User: Which surface of the target does this nanobody cover? The target is an antitoxin VbhA domain-containing protein from Hymenobacter.

Target sequence: MPYSSFLTPPAGLSPEQHQQWTRRQYVAECAIDFLAAKDQSLNDSVLAHLQDYVSGEASLGQAIGRLVDYFARESGAGHQPLAS

Starting nanobody: EVQLVESGGGLVQPGGSLTLSCAASGFTDDIVVMAWYRQAPGKKRELVAGVLGDELTQYMDSVKGRFTISRDNAKNSVYLQMNSLRAEDTAVYYCAASVVTPDPSRKDYWGQGTLVTVSS

A model of the two together, with the target as the first chain:
């Protein structure tokens, strides 16, 4: 069952490529559920980083690293500028 | 058979430390998320810490800086290093795992729990 937050696989994929797209999509859906369990809002930036992985344009490690960086910036830069 | 087995719980004084371990066995699918939840008497089960893959960690606010989650993918194991323990950390701690699967009813697994008691 496709997850509506992600692009459908493009036309012309080999059976192996289609299988890998689907597997990556299931991994990305686990990540979404994990973020939702921590009450993190899913926004376009988070979904875009996960879509890069689903599409095969980034490795899992690259996508996770970008999420780590994103949350670190949001945690520090997206909060009040007061020190503590 | 798929199983998560926790160990490392026990009685410890305030300010003390414990390391919880969770060993996953019987999984044929990739484990994407491993996490620790806890449930204190009369309270709801809450996420304490989790790790996505082996890099993205999240912690509940009250444990940040005191607890560290880590994962050994080669052993399918997750650990929770708990430092500077407080009475409020007293709870049954549960290991949880989420796997790659097309079937959402077979996605999440839970261990039996290990009791941590922080008392002087």
């Amino acid at each position: 069952m496709p997850y509506s937050s992600f692009l459908t696989p493009p036309a012309g994929l080999s059976p192996e490529q289609h299988q890998q797209w689907t597997r990556r999509q299931y991994v990305a859906e686990c990540a979404i559920d994990f973020l939702a369990a921590k009450d993190q809002s899913l926004n376009d930036s988070v979904l875009a980083h996960l879509q890069d992985y689903v599409s095969g344009e980034a490795s899992l490690g690259q996508a996770i690293g970008r999420l780590v960086d994103y949350f670190a910036r949001e945690s520090g830069a997206g909060h009040q500028p007061l020190a503590s | 058979e798929v199983q998560l087995v926790e160990s490392g719980g026990g009685l410890v004084q305030p300010g003390g430390s414990l390391t919880l371990s969770c060993a996953a066995s019987g999984f044929t699918d990739d484990i994407v998320v491993m996490a620790w939840y806890r449930q204190a008497p009369g309270k709801k089960r809450e996420l304490v810490a989790g790790v996505l893959g082996d890099e993205l960690t999240q912690y509940m606010d009250s444990v940040k800086g005191r607890f560290t989650i880590s994962r050994d993918n080669a052993k399918n194991s997750v650990y929770l290093q708990m430092n500077s323990l407080r009475a409020e950390d007293t709870a049954v701690y549960y290991c949880a795992a989420s796997v790659v699967t097309p079937d959402p009813s077979r996605k999440d697994y839970w261990g039996q729990g290990t009791l941590v008691t922080v008392s002087s």

Expert: It covers a mostly helical surface, made of target residues from Q19 to A37, the loop residues K38 and Q40, and a second helical stretch from G61 to F71. All structures and binding outcomes here are computed predictions, not measurements. Numbering runs sequentially along each chain and follows no antibody scheme.

User: Should I expect T101V to boost binding?

Expert: Yes, a large boost is predicted. The starting nanobody cannot be placed reliably on the target, whereas this CDR3 variant can, with V101 just grazing target R23. Valine replaces threonine's hydroxyl with a methyl group, but so faint a contact does not explain the gain. This variant becomes the current lead.

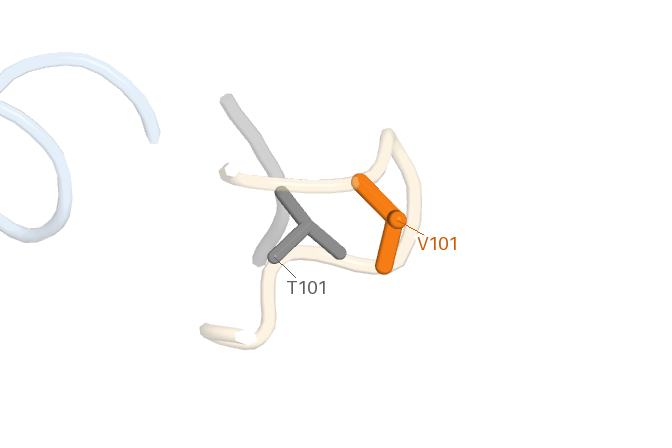
T101V, with no target residue near enough to draw; close-ups show the old side chain in gray, the new one in orange and target residues in blue. In every panel, a dashed line is a polar contact in that particular model; the discussion ignores those that don't recur across predictions.

User: Does V33F+E55Y do anything to binding at all?

Expert: Yes, it greatly weakens predicted binding. In the current lead, V33 in CDR1 rests against target F34, and E55 in CDR2 lies along target I64 and V68. With aromatic rings at both positions, the binder has no dependable placement. Crowding is plausible, though neither mutation can be blamed alone.

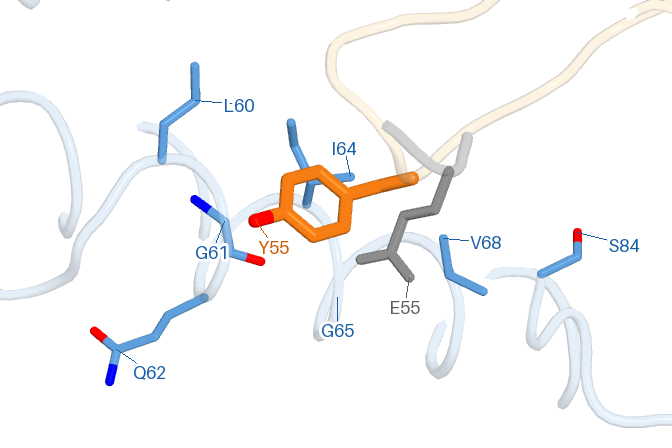
E55Y, overlaid on the earlier pose, near target residues including G61, I64 and V68.

User: For V33F+G53L, which direction does binding move?

Expert: Steeply downward, by prediction. G53 in CDR2 only brushes target I64 in the current lead. Giving it a leucine side chain while enlarging binder V33 leaves no convincing complex, perhaps because these loops sit too close to the helices for added bulk.

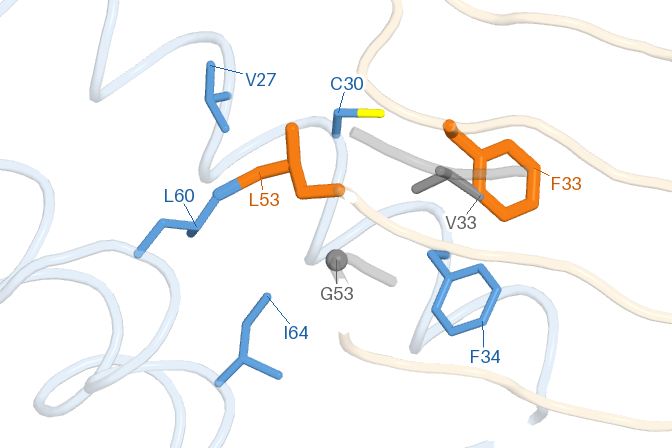
V33F+G53L with target V27, C30, F34, L60 and I64.

User: How does L52M+V100T bind compared with the current lead?

Expert: It is expected to bind far more weakly. L52 in CDR2 nestles among target A31, F34 and I64, while V100 in CDR3 meets target Y26 and V27. The variant has no reliable pose. A more flexible methionine and a polar threonine may each suit these nonpolar patches less well.

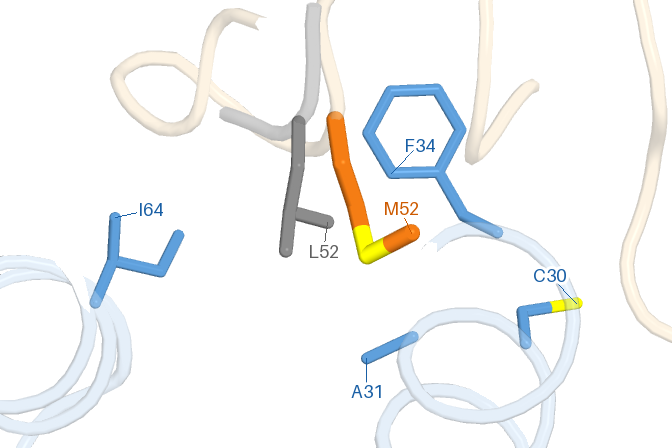
L52M with target C30, A31, F34 and I64.

User: How would Y59W+V100Y change engagement with the target?

Expert: It sharply weakens modelled engagement. Y59 in CDR2 has a backbone hydrogen bond with target K38, and binder V100 sits against target Y26 and V27. With both enlarged, the binding arrangement becomes uncertain. Tyrosine may not fit the valine's space, but the tryptophan could also contribute.

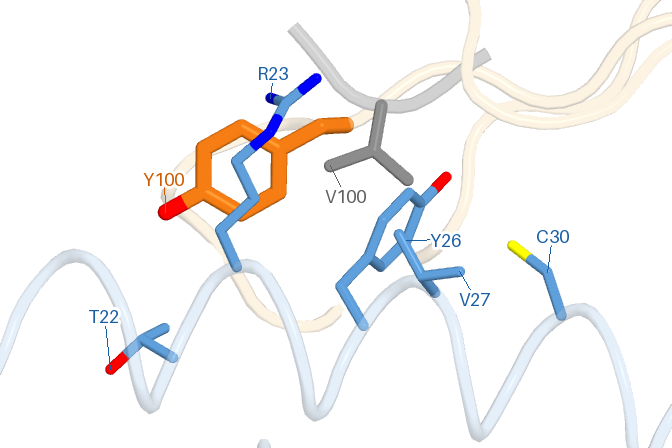
V100Y with target T22, R23, Y26, V27 and C30.

User: Does V33Y compromise recognition of the target?

Expert: Yes, predicted recognition suffers badly. Replacing the valine that touches target F34 is enough by itself to leave the binder without a settled position. Together with the two V33F variants, this suggests the site has little room for a ring.

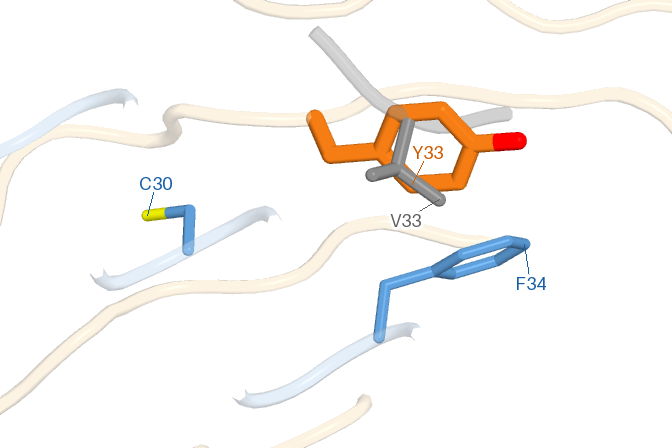
V33Y with target C30 and F34.

User: Should I expect G53S to boost binding?

Expert: No, expect essentially no change. Serine keeps glycine's light touch on target I64 and adds one on L60, while binder E55 loses contact with target V68. A small side chain seems tolerated without clear benefit, so the current lead still carries only T101V.

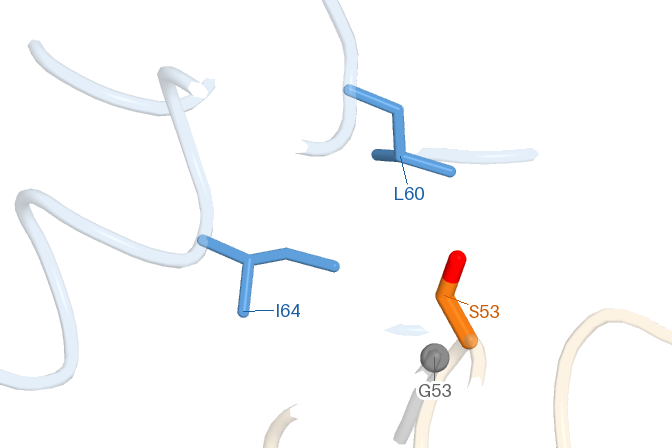
G53S with target L60 and I64.

User: Does E55R+D103S do anything to binding?

Expert: Yes, it strengthens predicted binding. Where E55 lies against target I64 and V68, arginine donates a hydrogen bond to the backbone of target G61. Position 103 in CDR3 has no lasting contact before or after, and framework L47 loses contact with target K38. The new bond or the removal of two negative charges may help, but their effects cannot be separated. Both mutations join the current lead.

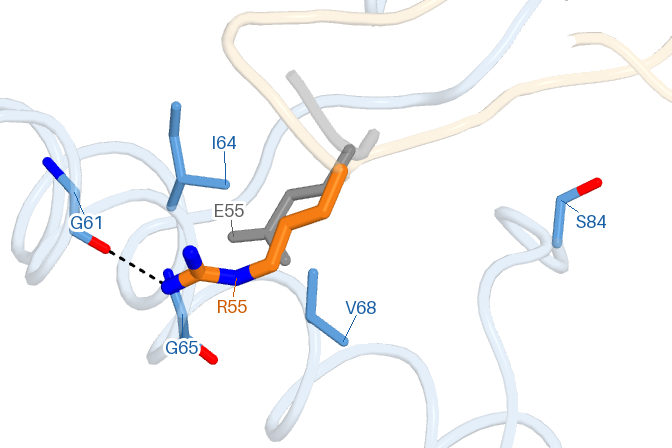
E55R with target G61, I64, G65, V68 and S84.

User: For D29Q+S98N, what is the direction of any change in binding?

Expert: Upward: binding is predicted to improve. D29 in CDR1 hardly reaches target R23, whereas the longer glutamine hydrogen-bonds to it. Position 98 in CDR3 skims target C30 either way. Binder R106 gains packing against target Y26 and loses it against D33, and binder D61 gives up a salt bridge with target K38. Glutamine's reach is a plausible cause, although no variant isolates it. Both mutations are carried forward.

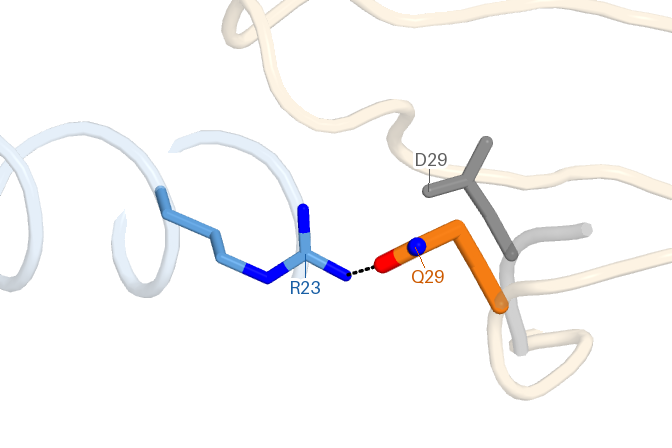
D29Q with target R23.

User: Describe how V100L+R106K binds compared with the current lead.

Expert: It binds much more weakly in the prediction. V100 fits against target R23, Y26 and V27, with a backbone hydrogen bond to R23. R106, also in CDR3, lies across target Y26, E29 and C30 and forms a salt bridge with D33. In the variant the binder shifts, leucine lands on target C30 and D33, and lysine holds no stable contact. Keeping hydrophobicity and charge is apparently insufficient when the shapes change.

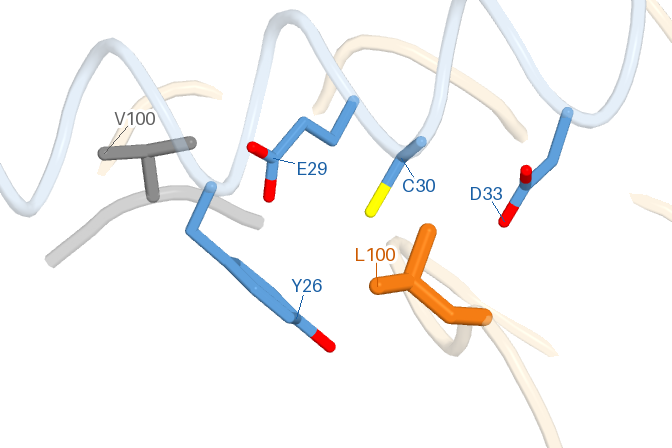
V100L, with the old binder overlaid on the new pose, beside target Y26, E29, C30 and D33.

User: How would L56W change engagement?

Expert: It is predicted to weaken engagement greatly. L56 in CDR2 bridges the two helical stretches through target L35, L67, V68 and F71. Tryptophan keeps most of these, trading V68 for F34 and L82, while binder Q58 loses target L35. The large ring may disturb its neighbors' fit even as it reaches more surface.

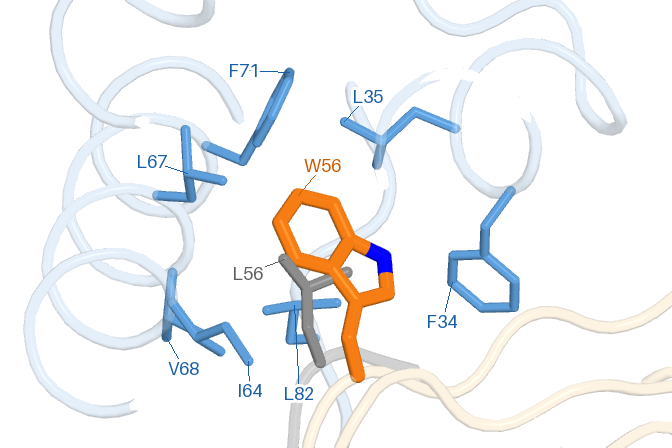
L56W with target F34, L35, I64, L67, V68, F71 and L82.

User: Does V51I+L52M compromise recognition?

Expert: Yes, modelled recognition declines. Position 51 in CDR2 only grazes target F34 with either side chain. Methionine at 52 keeps target A31 and F34 but exchanges I64 for L35. The binder moves, and its L56 comes away from target L35 and L67. Both variants containing L52M fare poorly, which hints that branched leucine fits better, though each has a second mutation.

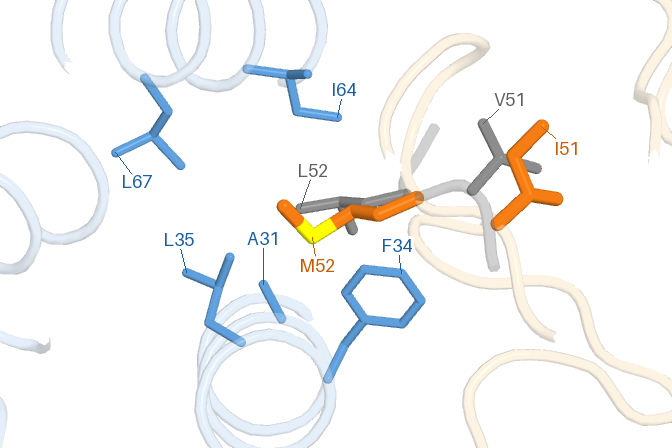
V51I+L52M with target A31, F34, L35, I64 and L67.

User: Should I expect R55L+P104Y to boost binding?

Expert: No, expect a large decline. R55 touches the target only lightly in the current lead, and leucine settles against target I64. In CDR3, P104 rests on target T22, R23 and Y26; tyrosine gives up R23 and hydrogen-bonds to target Q19. Binder V100 also loses its backbone bond to R23, so proline's rigidity may support a loop shape worth more than the new contacts.

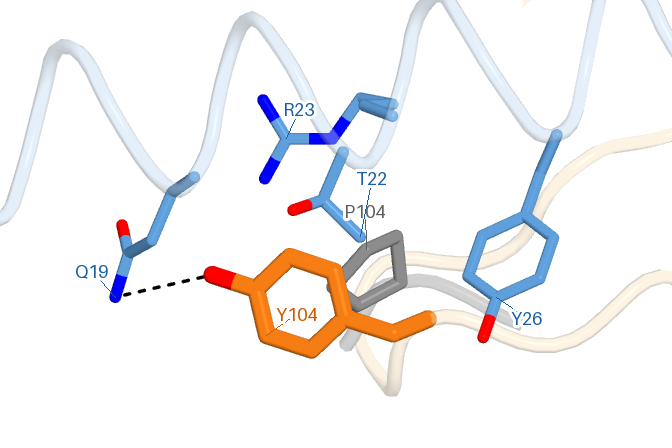
P104Y with target Q19, T22, R23 and Y26.

User: Does Q58F do anything to binding at all?

Expert: Yes, it weakens computed binding severely. Glutamine and phenylalanine at this CDR2 position both contact target F34, L35 and K38, although binder L56 loses L35 in the variant. A slim polar side chain may suit this edge of the hydrophobic patch, but the contacts do not account for the size of the drop.

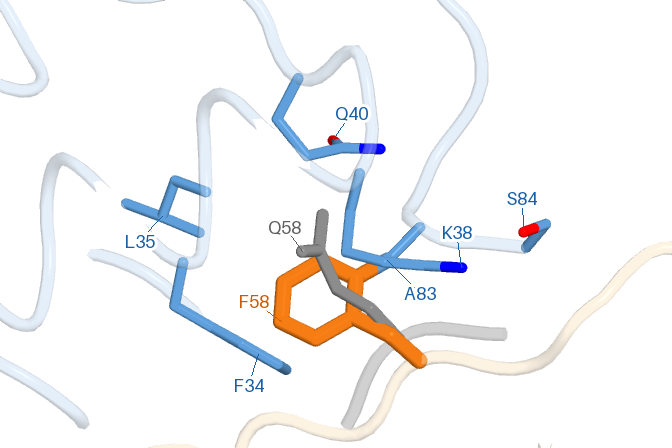
Q58F with target residues including F34, L35, K38 and Q40.

User: For V33Y on the current lead, which way does binding go?

Expert: Downward, with a large predicted loss. Tyrosine gives up valine's contact with target F34 and finds no steady replacement, and binder Q58 separates from target L35. The same outcome in two backgrounds supports a preference for a compact side chain here.

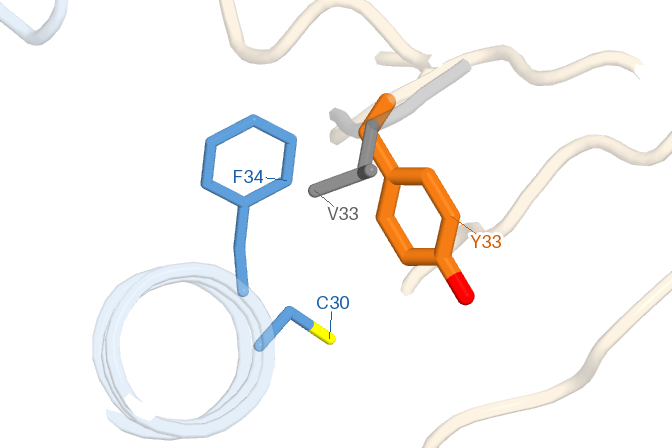
V33Y beside target C30 and F34.

User: How does V101Y bind compared with the current lead?

Expert: It is expected to bind more weakly. V101 has a backbone hydrogen bond with target R23, whereas tyrosine lies against target A37 in a shifted pose. CDR1 gains contacts, but binder L56 loses target L35 and L67. Given the poor showing of threonine too, this position seems to prefer a residue that is both small and nonpolar.

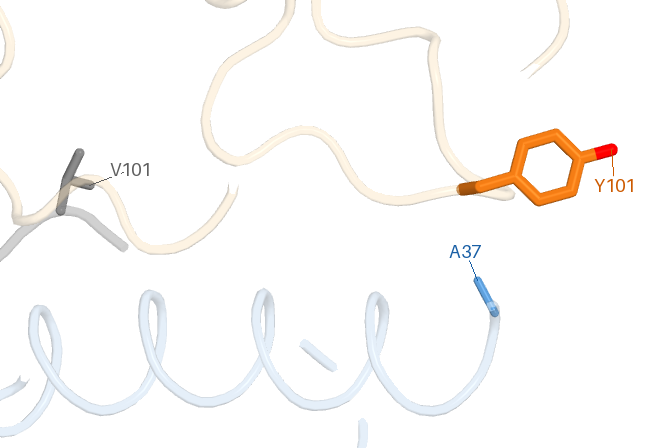
V101Y, with the old binder overlaid on the new pose, beside target A37.

User: How would V51Y+S103R change engagement?

Expert: It weakens predicted engagement by a wide margin. Binder position 51 still only skims target F34. S103 lightly touches target Q19, while arginine there forms a salt bridge with target D33, well along the helix. The binder is repositioned, with its L56 and Q58 both leaving target L35. The new charge pair may favor a poorer arrangement, or the tyrosine's bulk may distort CDR2.

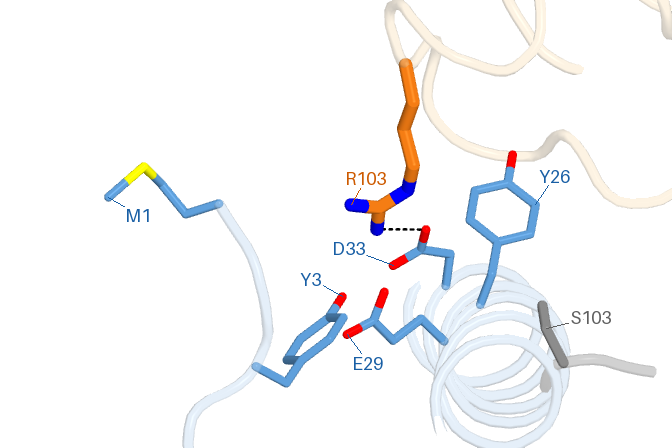
S103R, with the old binder overlaid on the new pose, near target residues including Y26, E29 and D33.

User: Does P102E compromise recognition?

Expert: Yes, recognition is predicted to suffer. P102 in CDR3 has a backbone hydrogen bond with target Q19, while glutamate makes no persistent contact, and binder Q58 loses target L35. Proline probably helps hold the backbone where that bond can form.

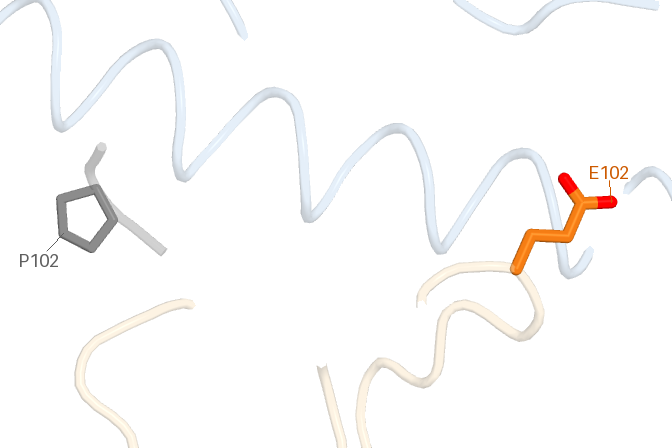
P102E, with the old binder overlaid on the new pose and no target residue near enough to draw.

User: Which design ranks best overall?

Expert: The one carrying D29Q+E55R+S98N+T101V+D103S. It is predicted to bind far better than the start, and its interface is modelled with confidence.

Its sequence: EVQLVESGGGLVQPGGSLTLSCAASGFTQDIVVMAWYRQAPGKKRELVAGVLGDRLTQYMDSVKGRFTISRDNAKNSVYLQMNSLRAEDTAVYYCAANVVVPSPSRKDYWGQGTLVTVSS

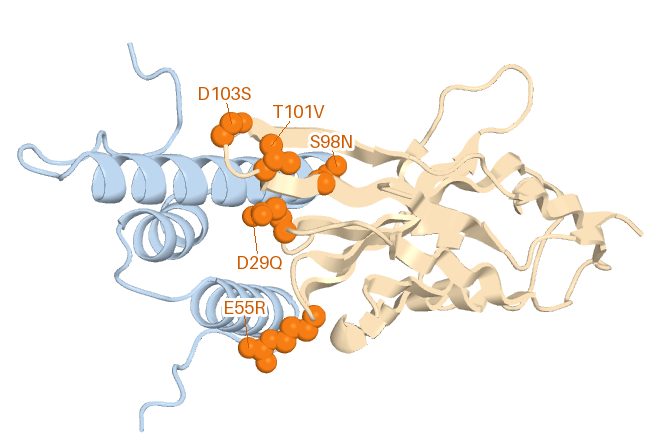
The whole final complex, with the target in pale blue, the binder in pale orange and side chains that differ from the start as orange spheres.

User: What does this target want from a binder?

Expert: The predictions favor modestly sized aliphatic side chains on its hydrophobic patch: binder V33 against target F34, binder L52 among target A31, F34 and I64, and binder L56 across target L35, L67, V68 and F71. Glutamine is preferred to phenylalanine at neighboring binder position 58.

Around target Q19, R23 and Y26, they favor a CDR3 with valines at 100 and 101 and prolines at 102 and 104, combining close fit with backbone hydrogen bonds. Long polar side chains complete the interface, with binder Q29 bonding to target R23 and binder R106 pairing with target D33. The binder's Q29, R55, N98 and S103 are supported only through paired mutations.

The predictions argue against new aromatic bulk at binder positions 33, 56, 58 and 101, against replacing the CDR3 prolines, and against contacts gained at the cost of pulling binder L56 or Q58 away from target L35.